Client: My target is an ArsR family transcriptional regulator from Methanoregula sp.: MPGRNVQYFTEKEEEFTHLLIGIGFPRTVAKVLVFLGNTSEATSRDIERGADLRQPEVSIAMQYLHERGWIASRLVRTNSIGRPQNLISLSRPIAEIIDHIQTEKEGEIRKKMALTRKIRNYVTPV

My starting nanobody is: QVQLVESGGGLVQAGGSLRLSCAASGSTSNIYFMGWYRQAPGKQRDFLAVITRGGATSYADSVKGRFTISRDNAKNTAYLQMNSLKVEDTAVYYCAAAGTGFFSTAYWGQGTQVTVSS

Backbone model:
Amino acid sequence: MPGRNVQYFTEKEEEFTHLLIGIGFPRTVAKVLVFLGNTSEATSRDIERGADLRQPEVSIAMQYLHERGWIASRLVRTNSIGRPQNLISLSRPIAEIIDHIQTEKEGEIRKKMALTRKIRNYVTPV
Amino acid sequence: QVQLVESGGGLVQAGGSLRLSCAASGSTSNIYFMGWYRQAPGKQRDFLAVITRGGATSYADSVKGRFTISRDNAKNTAYLQMNSLKVEDTAVYYCAAAGTGFFSTAYWGQGTQVTVSS
């Protein structure tokens, strides 16, 4: 095994990544979101290096984020003629993405609490 | 420091159109996102649209197909073309700008009134 993976995240970015994982996001999605939160535009290769992920992991995470409407892409020529590349960015400021996450998670909690009350009612007729 | 000045608001009949402008001045090199929000009396401020420096856009479902955001990076100006206006679009419209990063400051304009009459 060569040396070690290069760590590109600050201590606060690592903490934020762990919080996202803790509320249920896949690790790969959390890392890509945190990387994009601190950059304007990036290629998928930039994301691979910056988030310390392999290409298939980045691809799956980007699909997840795209389906949520949180990333956008545009085609540009960044090297040789005839080989355009996608530049990926957040489609909204990270603070607005976090507001959406908070609302979604609060709703999930409310639904689970309602279910536990229904369960309790099944066992209290005495 | 960034200052945002909205213009183009006013009174318009339902079904009509307006184009809002937001000119940014000051230390604009760090601006990445420019966007539009609105607030009706007694309601929370609602997101409408955002555009990145690279031209990527995102819209709230309530305005997709009717509103178009654009931007001129050379003028540091964002625009909101509003078509097929409805009475429920009546609100104060705010421009916002932000950089990238978890701790970047959001800048807000003072707002411009849009009133849609039946």

Where does it sit?

Consultant: Numbering sequentially along each chain, its CDR3 lies against a helical patch that includes target Phe16, Asn38 and Ile94. CDR1, CDR2 and the framework cover the target's loops around Ser40 and Arg92, reaching Arg74 and Glu96. Nothing here is measured in a lab: the structures and the effect of each substitution are all computed.

Client: Consider Phe102Ile. Does it raise, lower, or preserve binding to the target?

Consultant: It raises predicted binding greatly and becomes the baseline, the design to beat. In CDR3, the phenylalanine rests against target Phe16, Val34, Asn38 and Ile94. Isoleucine trades Val34 for Gly37 and adds a backbone hydrogen bond to Asn38. Elsewhere, CDR2 gains contacts with target Arg92 but loses a hydrogen bond to Arg74. A smaller hydrophobic side chain may let the loop seat better.

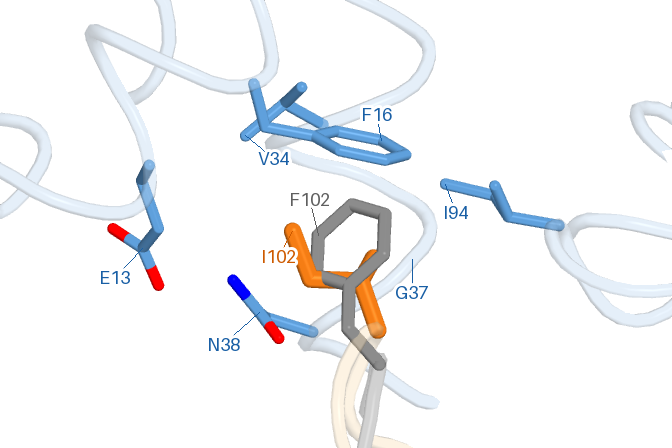
Phe102Ile, with the old side chain gray, the new one orange, and target residues including Phe16, Asn38 and Ile94 blue. Throughout, dashed lines are the polar contacts of just the one model drawn; the text follows the consensus of the predictions, so the two can differ.

Client: Would you keep the Tyr32Phe variant or drop it?

Consultant: Keep it as the baseline; predicted binding improves. This CDR1 tyrosine touches target Ser40 and hydrogen bonds to its backbone. Phenylalanine gives up the bond but lies against target Ser40, Glu41 and Ser89, suggesting that ring packing matters more here than the hydroxyl.

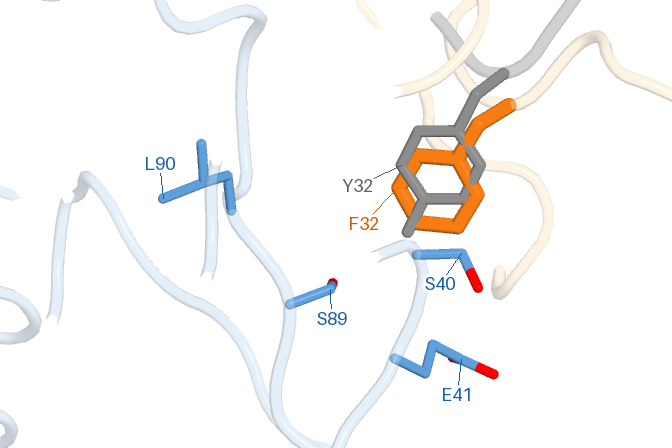
Tyr32Phe beside target Ser40, Glu41, Ser89 and Leu90.

Client: Should I prioritize Phe33Tyr with Ala106Pro when choosing which binders to make?

Consultant: Yes; modelled binding rises, and both carry forward. In CDR1, Tyr33 keeps the contacts with target Arg92 and Pro93 but loses Leu90. CDR3 position 106 has no steady target contact before or after this step, though proline might stiffen the loop. Binder Phe103 also gains contact with target Phe16. Neither substitution can be credited alone.

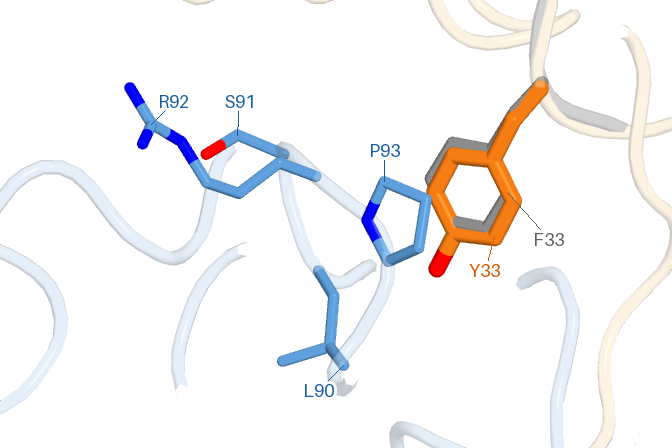
Phe33Tyr beside target Leu90, Ser91, Arg92 and Pro93.

Client: What is the expected affinity change for the Ala56Trp variant?

Consultant: A decrease, so the baseline stands. The CDR2 alanine only grazes target Ala72, whereas tryptophan presses against Ala72 and Ser91. Binder Tyr33 gains hydrogen bonds, but binder Phe47, Val50 and Thr52 lose their contacts with target Glu96, Arg92 and Ser91, respectively. The added bulk may shift the neighbouring surface out of place.

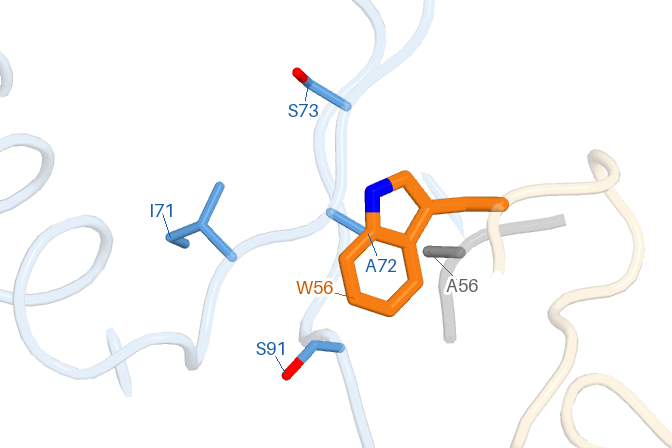
Ala56Trp beside target Ile71, Ala72, Ser73 and Ser91.

Client: Does Tyr33Glu strengthen or weaken the complex?

Consultant: It weakens it sharply in the prediction. Tyrosine lies against target Arg92 and Pro93, while the glutamate variant cannot be placed reliably, so its contacts are unknown. Apparently a negative charge is no replacement for the ring, even beside an arginine.

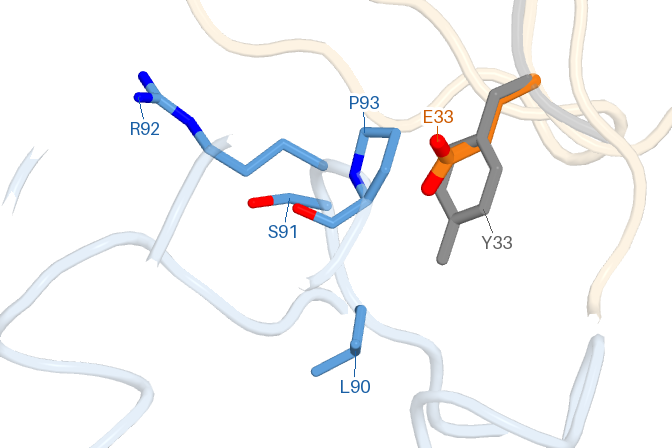
Tyr33Glu laid onto the earlier design's pose, beside target Leu90 through Pro93.

Client: Consider Ser104Ala. Does it raise, lower, or preserve binding?

Consultant: It preserves predicted binding. Neither residue at this CDR3 position makes lasting contact with the target, which probably explains why the hydroxyl is dispensable. The baseline keeps serine.

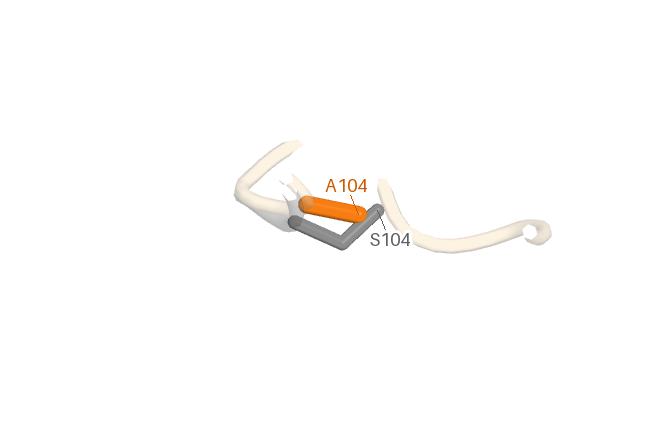
Ser104Ala, with no target residue close enough to draw.

Client: Would you keep or drop Tyr33Trp?

Consultant: Drop it; computed binding suffers badly. Tryptophan retains tyrosine's contacts with target Arg92 and Pro93, and adds packing and a hydrogen bond at Leu90. However, binder Val50 and Ser58 come away from target Arg92, and binder Thr52 from target Ser91. The larger ring seems to gain its contacts at CDR2's expense.

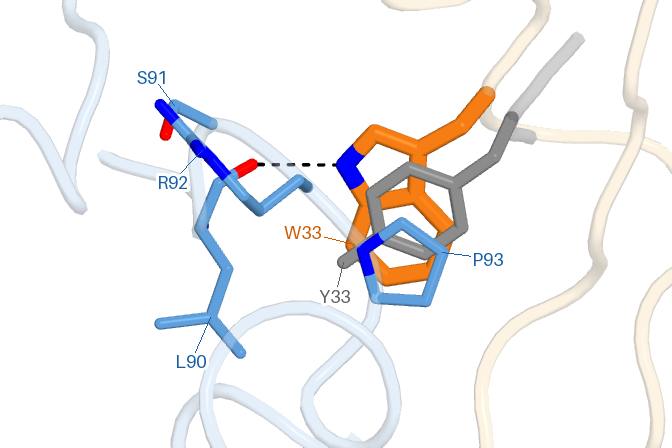
Tyr33Trp beside target Leu90, Ser91, Arg92 and Pro93.

Client: Should I prioritize Tyr59Ile?

Consultant: No particular reason; predicted binding is about the same, and tyrosine stays. This CDR2 residue hydrogen bonds to target Arg92 through its own backbone. Isoleucine has no steady contact, so that bond appears to contribute little.

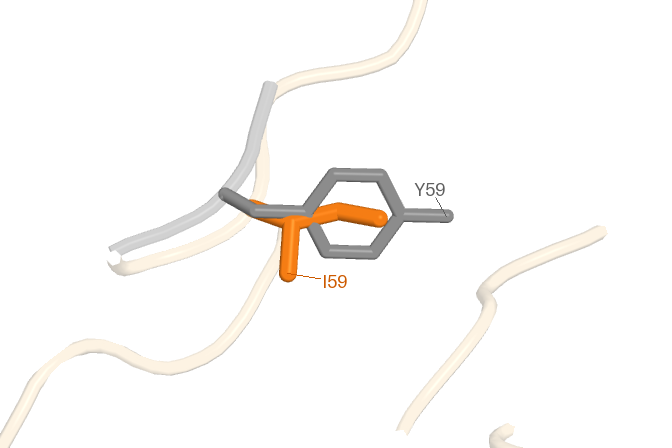
Tyr59Ile, with no target residue near enough to show.

Client: What affinity change is expected for Phe103Gln?

Consultant: A large predicted decrease. The CDR3 ring lies along target Lys12, Glu13 and Phe16, while glutamine merely brushes Lys12. Binder Ile102 also loses target Gly37, and CDR2 loses some packing. This helix probably favors a broad nonpolar partner for its own ring and the carbon stems of its charged residues.

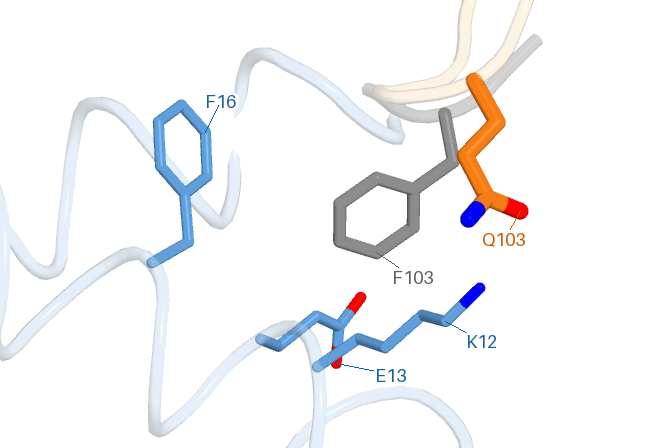
Phe103Gln beside target Lys12, Glu13 and Phe16.

Client: Does Tyr59Phe strengthen or weaken the complex?

Consultant: It is predicted to do neither, so the baseline holds. The hydrogen bond to target Arg92 survives, as it comes from the binder's backbone and needs no hydroxyl.

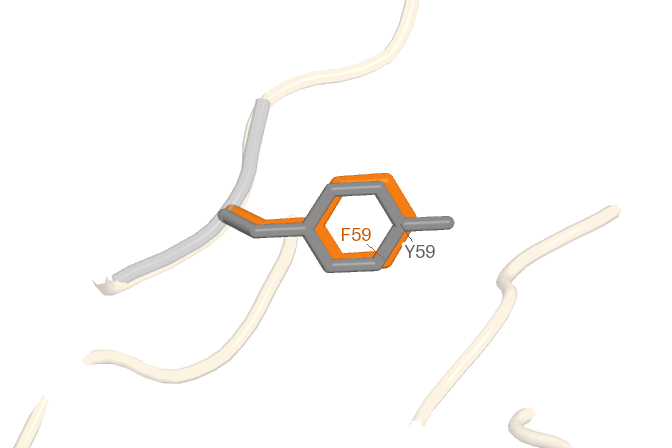
Tyr59Phe, with no target residue within drawing range.

Client: Consider Val50Asn. Does it raise, lower, or preserve binding?

Consultant: It raises modelled binding and joins the baseline. The CDR2 valine touches target Arg92 and Pro93; asparagine sits against Ser91 and Arg92 and hydrogen bonds to the Ser91 backbone. In the binder's framework, Arg45 gains salt bridges to target Glu96 and Asp99, while binder Tyr37 loses its hydrogen bond to that glutamate and binder Phe47 its packing there. The new polar contacts plausibly outweigh the losses.

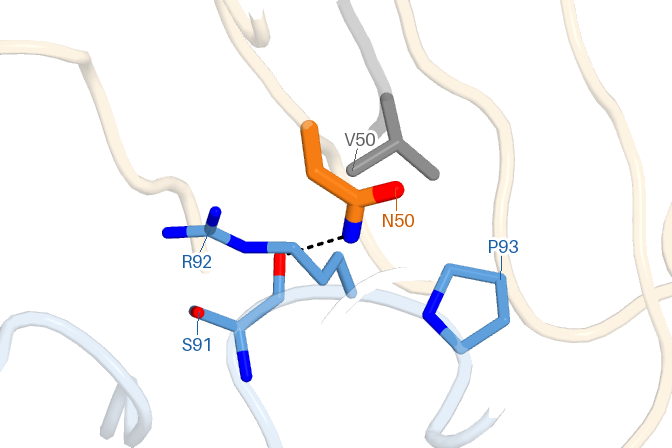
Val50Asn beside target Ser91, Arg92 and Pro93.

Client: Would you keep or drop the variant with Thr52Asn and Ser58Leu?

Consultant: Drop it; predicted binding falls steeply. Both CDR2 positions gain contacts. Asn52 hydrogen bonds to target Ser89 and the Leu90 backbone, which threonine hardly reaches, and binder Leu58 spreads beyond target Ser91 to Gly69 and Arg92. But binder Arg45 loses both salt bridges. That may be the cost, though this step cannot separate the substitutions.

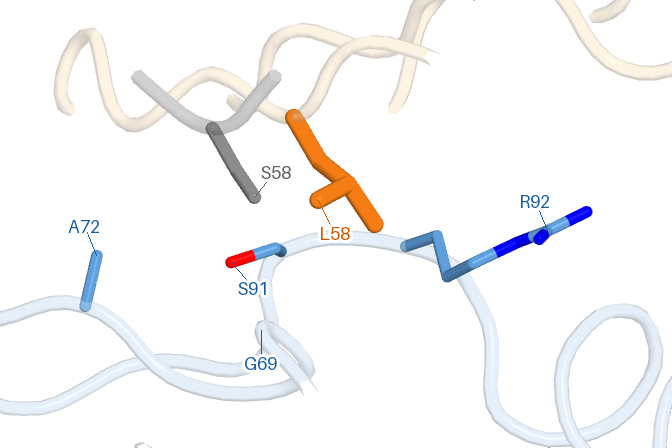
Ser58Leu beside target Gly69, Ala72, Ser91 and Arg92.

Client: Does Gly54Pro deserve priority?

Consultant: Not particularly; computed binding hardly moves, and glycine stays. Its backbone hydrogen bond from CDR2 to target Arg74 gives way to proline packing against target Glu41 and Arg74, while binder Phe32 loses touch with that glutamate. It looks like an even trade.

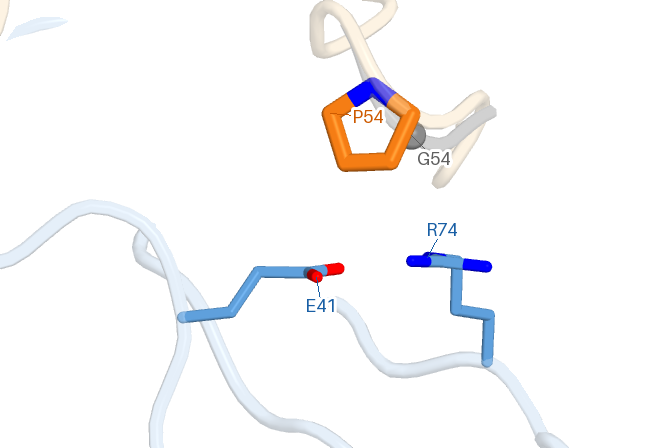
Gly54Pro beside target Glu41 and Arg74.

Client: What is the expected affinity change for Ser58Thr?

Consultant: None to speak of, so the baseline keeps serine. Both small, hydroxyl-bearing residues rest on target Ser91, and the extra methyl group finds no new partner.

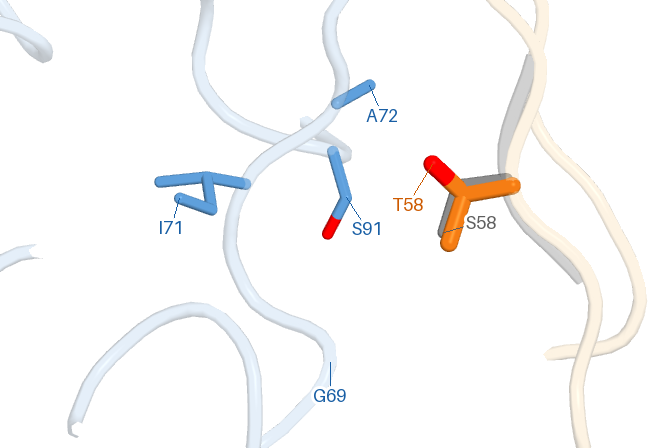
Ser58Thr beside target Gly69, Ile71, Ala72 and Ser91.

Client: Do Asn50Arg and Gly55His together strengthen or weaken the complex?

Consultant: They are predicted to weaken it greatly. Arginine forms a salt bridge with target Glu96, but forfeits asparagine's hydrogen bond to target Ser91 and puts a positive charge near target Arg92. Binder Arg45 loses its own bridge to that glutamate. Also in CDR2, Gly55 skims target Arg74, whereas histidine makes no steady contact. Charge repulsion is a plausible cause, but losing the flexible glycine could matter too.

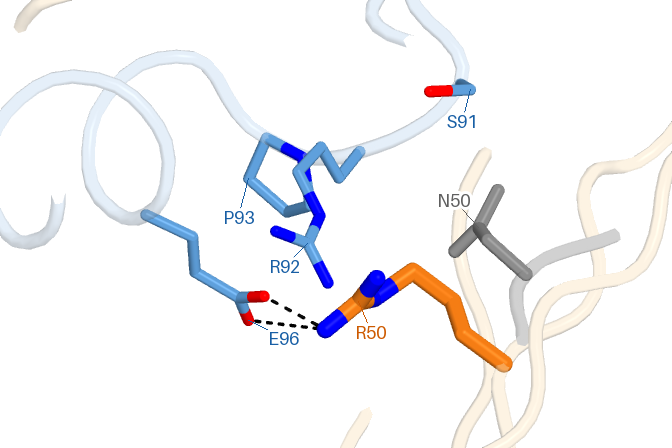
Asn50Arg beside target Ser91, Arg92, Pro93 and Glu96.

Client: Consider Tyr33Val. Does it raise, lower, or preserve binding?

Consultant: It lowers predicted binding severely. In this baseline the tyrosine spans target Leu90, Arg92 and Pro93. With valine, no dependable arrangement of the complex emerges, so I can only infer that a short, branched side chain cannot cover that surface.

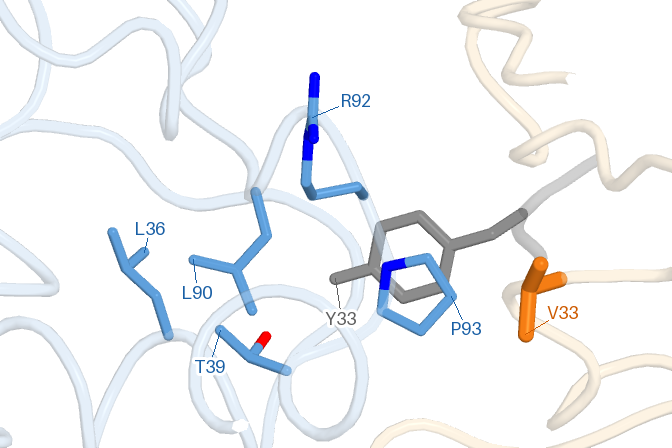
Tyr33Val beside target Leu36, Thr39, Leu90, Arg92 and Pro93.

Client: Would you keep or drop Tyr33Gln with Ile102Asn?

Consultant: Drop it; modelled binding suffers. Glutamine still touches target Arg92 and Pro93, and swaps packing against Leu90 for hydrogen bonds to the Leu90 and Arg92 backbones. Binder Asn102 keeps its backbone bond to target Asn38 but loses all of isoleucine's packing, including target Phe16 and Ile94. Binder Gly54 and Gly101 lose their hydrogen bonds, although binder Phe103 gains contacts. Lost nonpolar surface at either substituted position could be responsible.

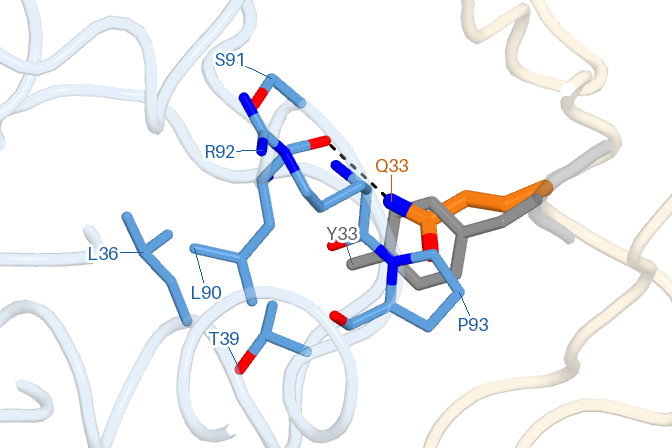
Tyr33Gln beside target Leu36, Thr39 and Leu90 through Pro93.

Client: Which design comes out best overall?

Consultant: The one carrying Tyr32Phe, Phe33Tyr, Val50Asn, Phe102Ile and Ala106Pro. Its interface is modelled with confidence, and it is predicted to bind far better than the starting design.

Its sequence is: QVQLVESGGGLVQAGGSLRLSCAASGSTSNIFYMGWYRQAPGKQRDFLANITRGGATSYADSVKGRFTISRDNAKNTAYLQMNSLKVEDTAVYYCAAAGTGIFSTPYWGQGTQVTVSS

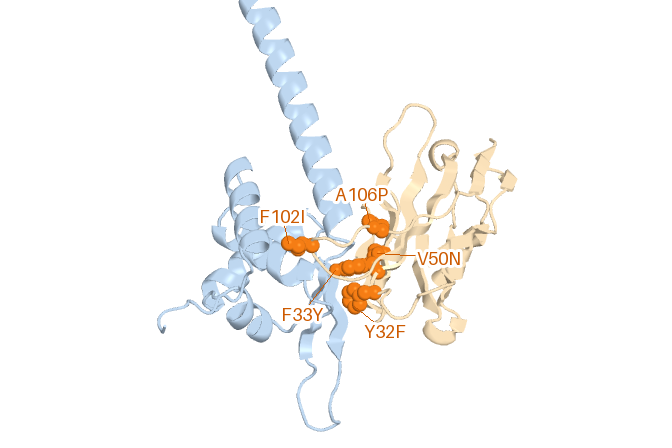
The final complex, with the target pale blue, the binder pale orange, and side chains that differ from the start as orange spheres.

Client: What does this target want from a binder?

Consultant: At the target's helical patch, the predictions favor hydrophobic CDR3 residues: a compact Ile102 against target Phe16 and Ile94, and an aromatic Phe103 by target Lys12, with the loop's backbone hydrogen bonded to target Gly37 and Asn38. In CDR1 they favor Phe32 against target Ser40, Glu41 and Ser89, and a single aromatic ring at 33 across target Leu90, Arg92 and Pro93. They also favor a small polar Asn50 bonded to the target's Ser91 backbone, with framework Arg45 reaching target Glu96 and Asp99.

On the binder, they disfavor glutamate, valine or tryptophan at 33, glutamine at 103 and tryptophan at 56. Arg50, Leu58 and Asn102 are suspect, though each appears only in a paired step. Positions 54, 59 and 104 tolerate the substitutions tried, and 58 accepts threonine. Judge any new contact by what it displaces, since several variants gain locally yet lose predicted binding overall.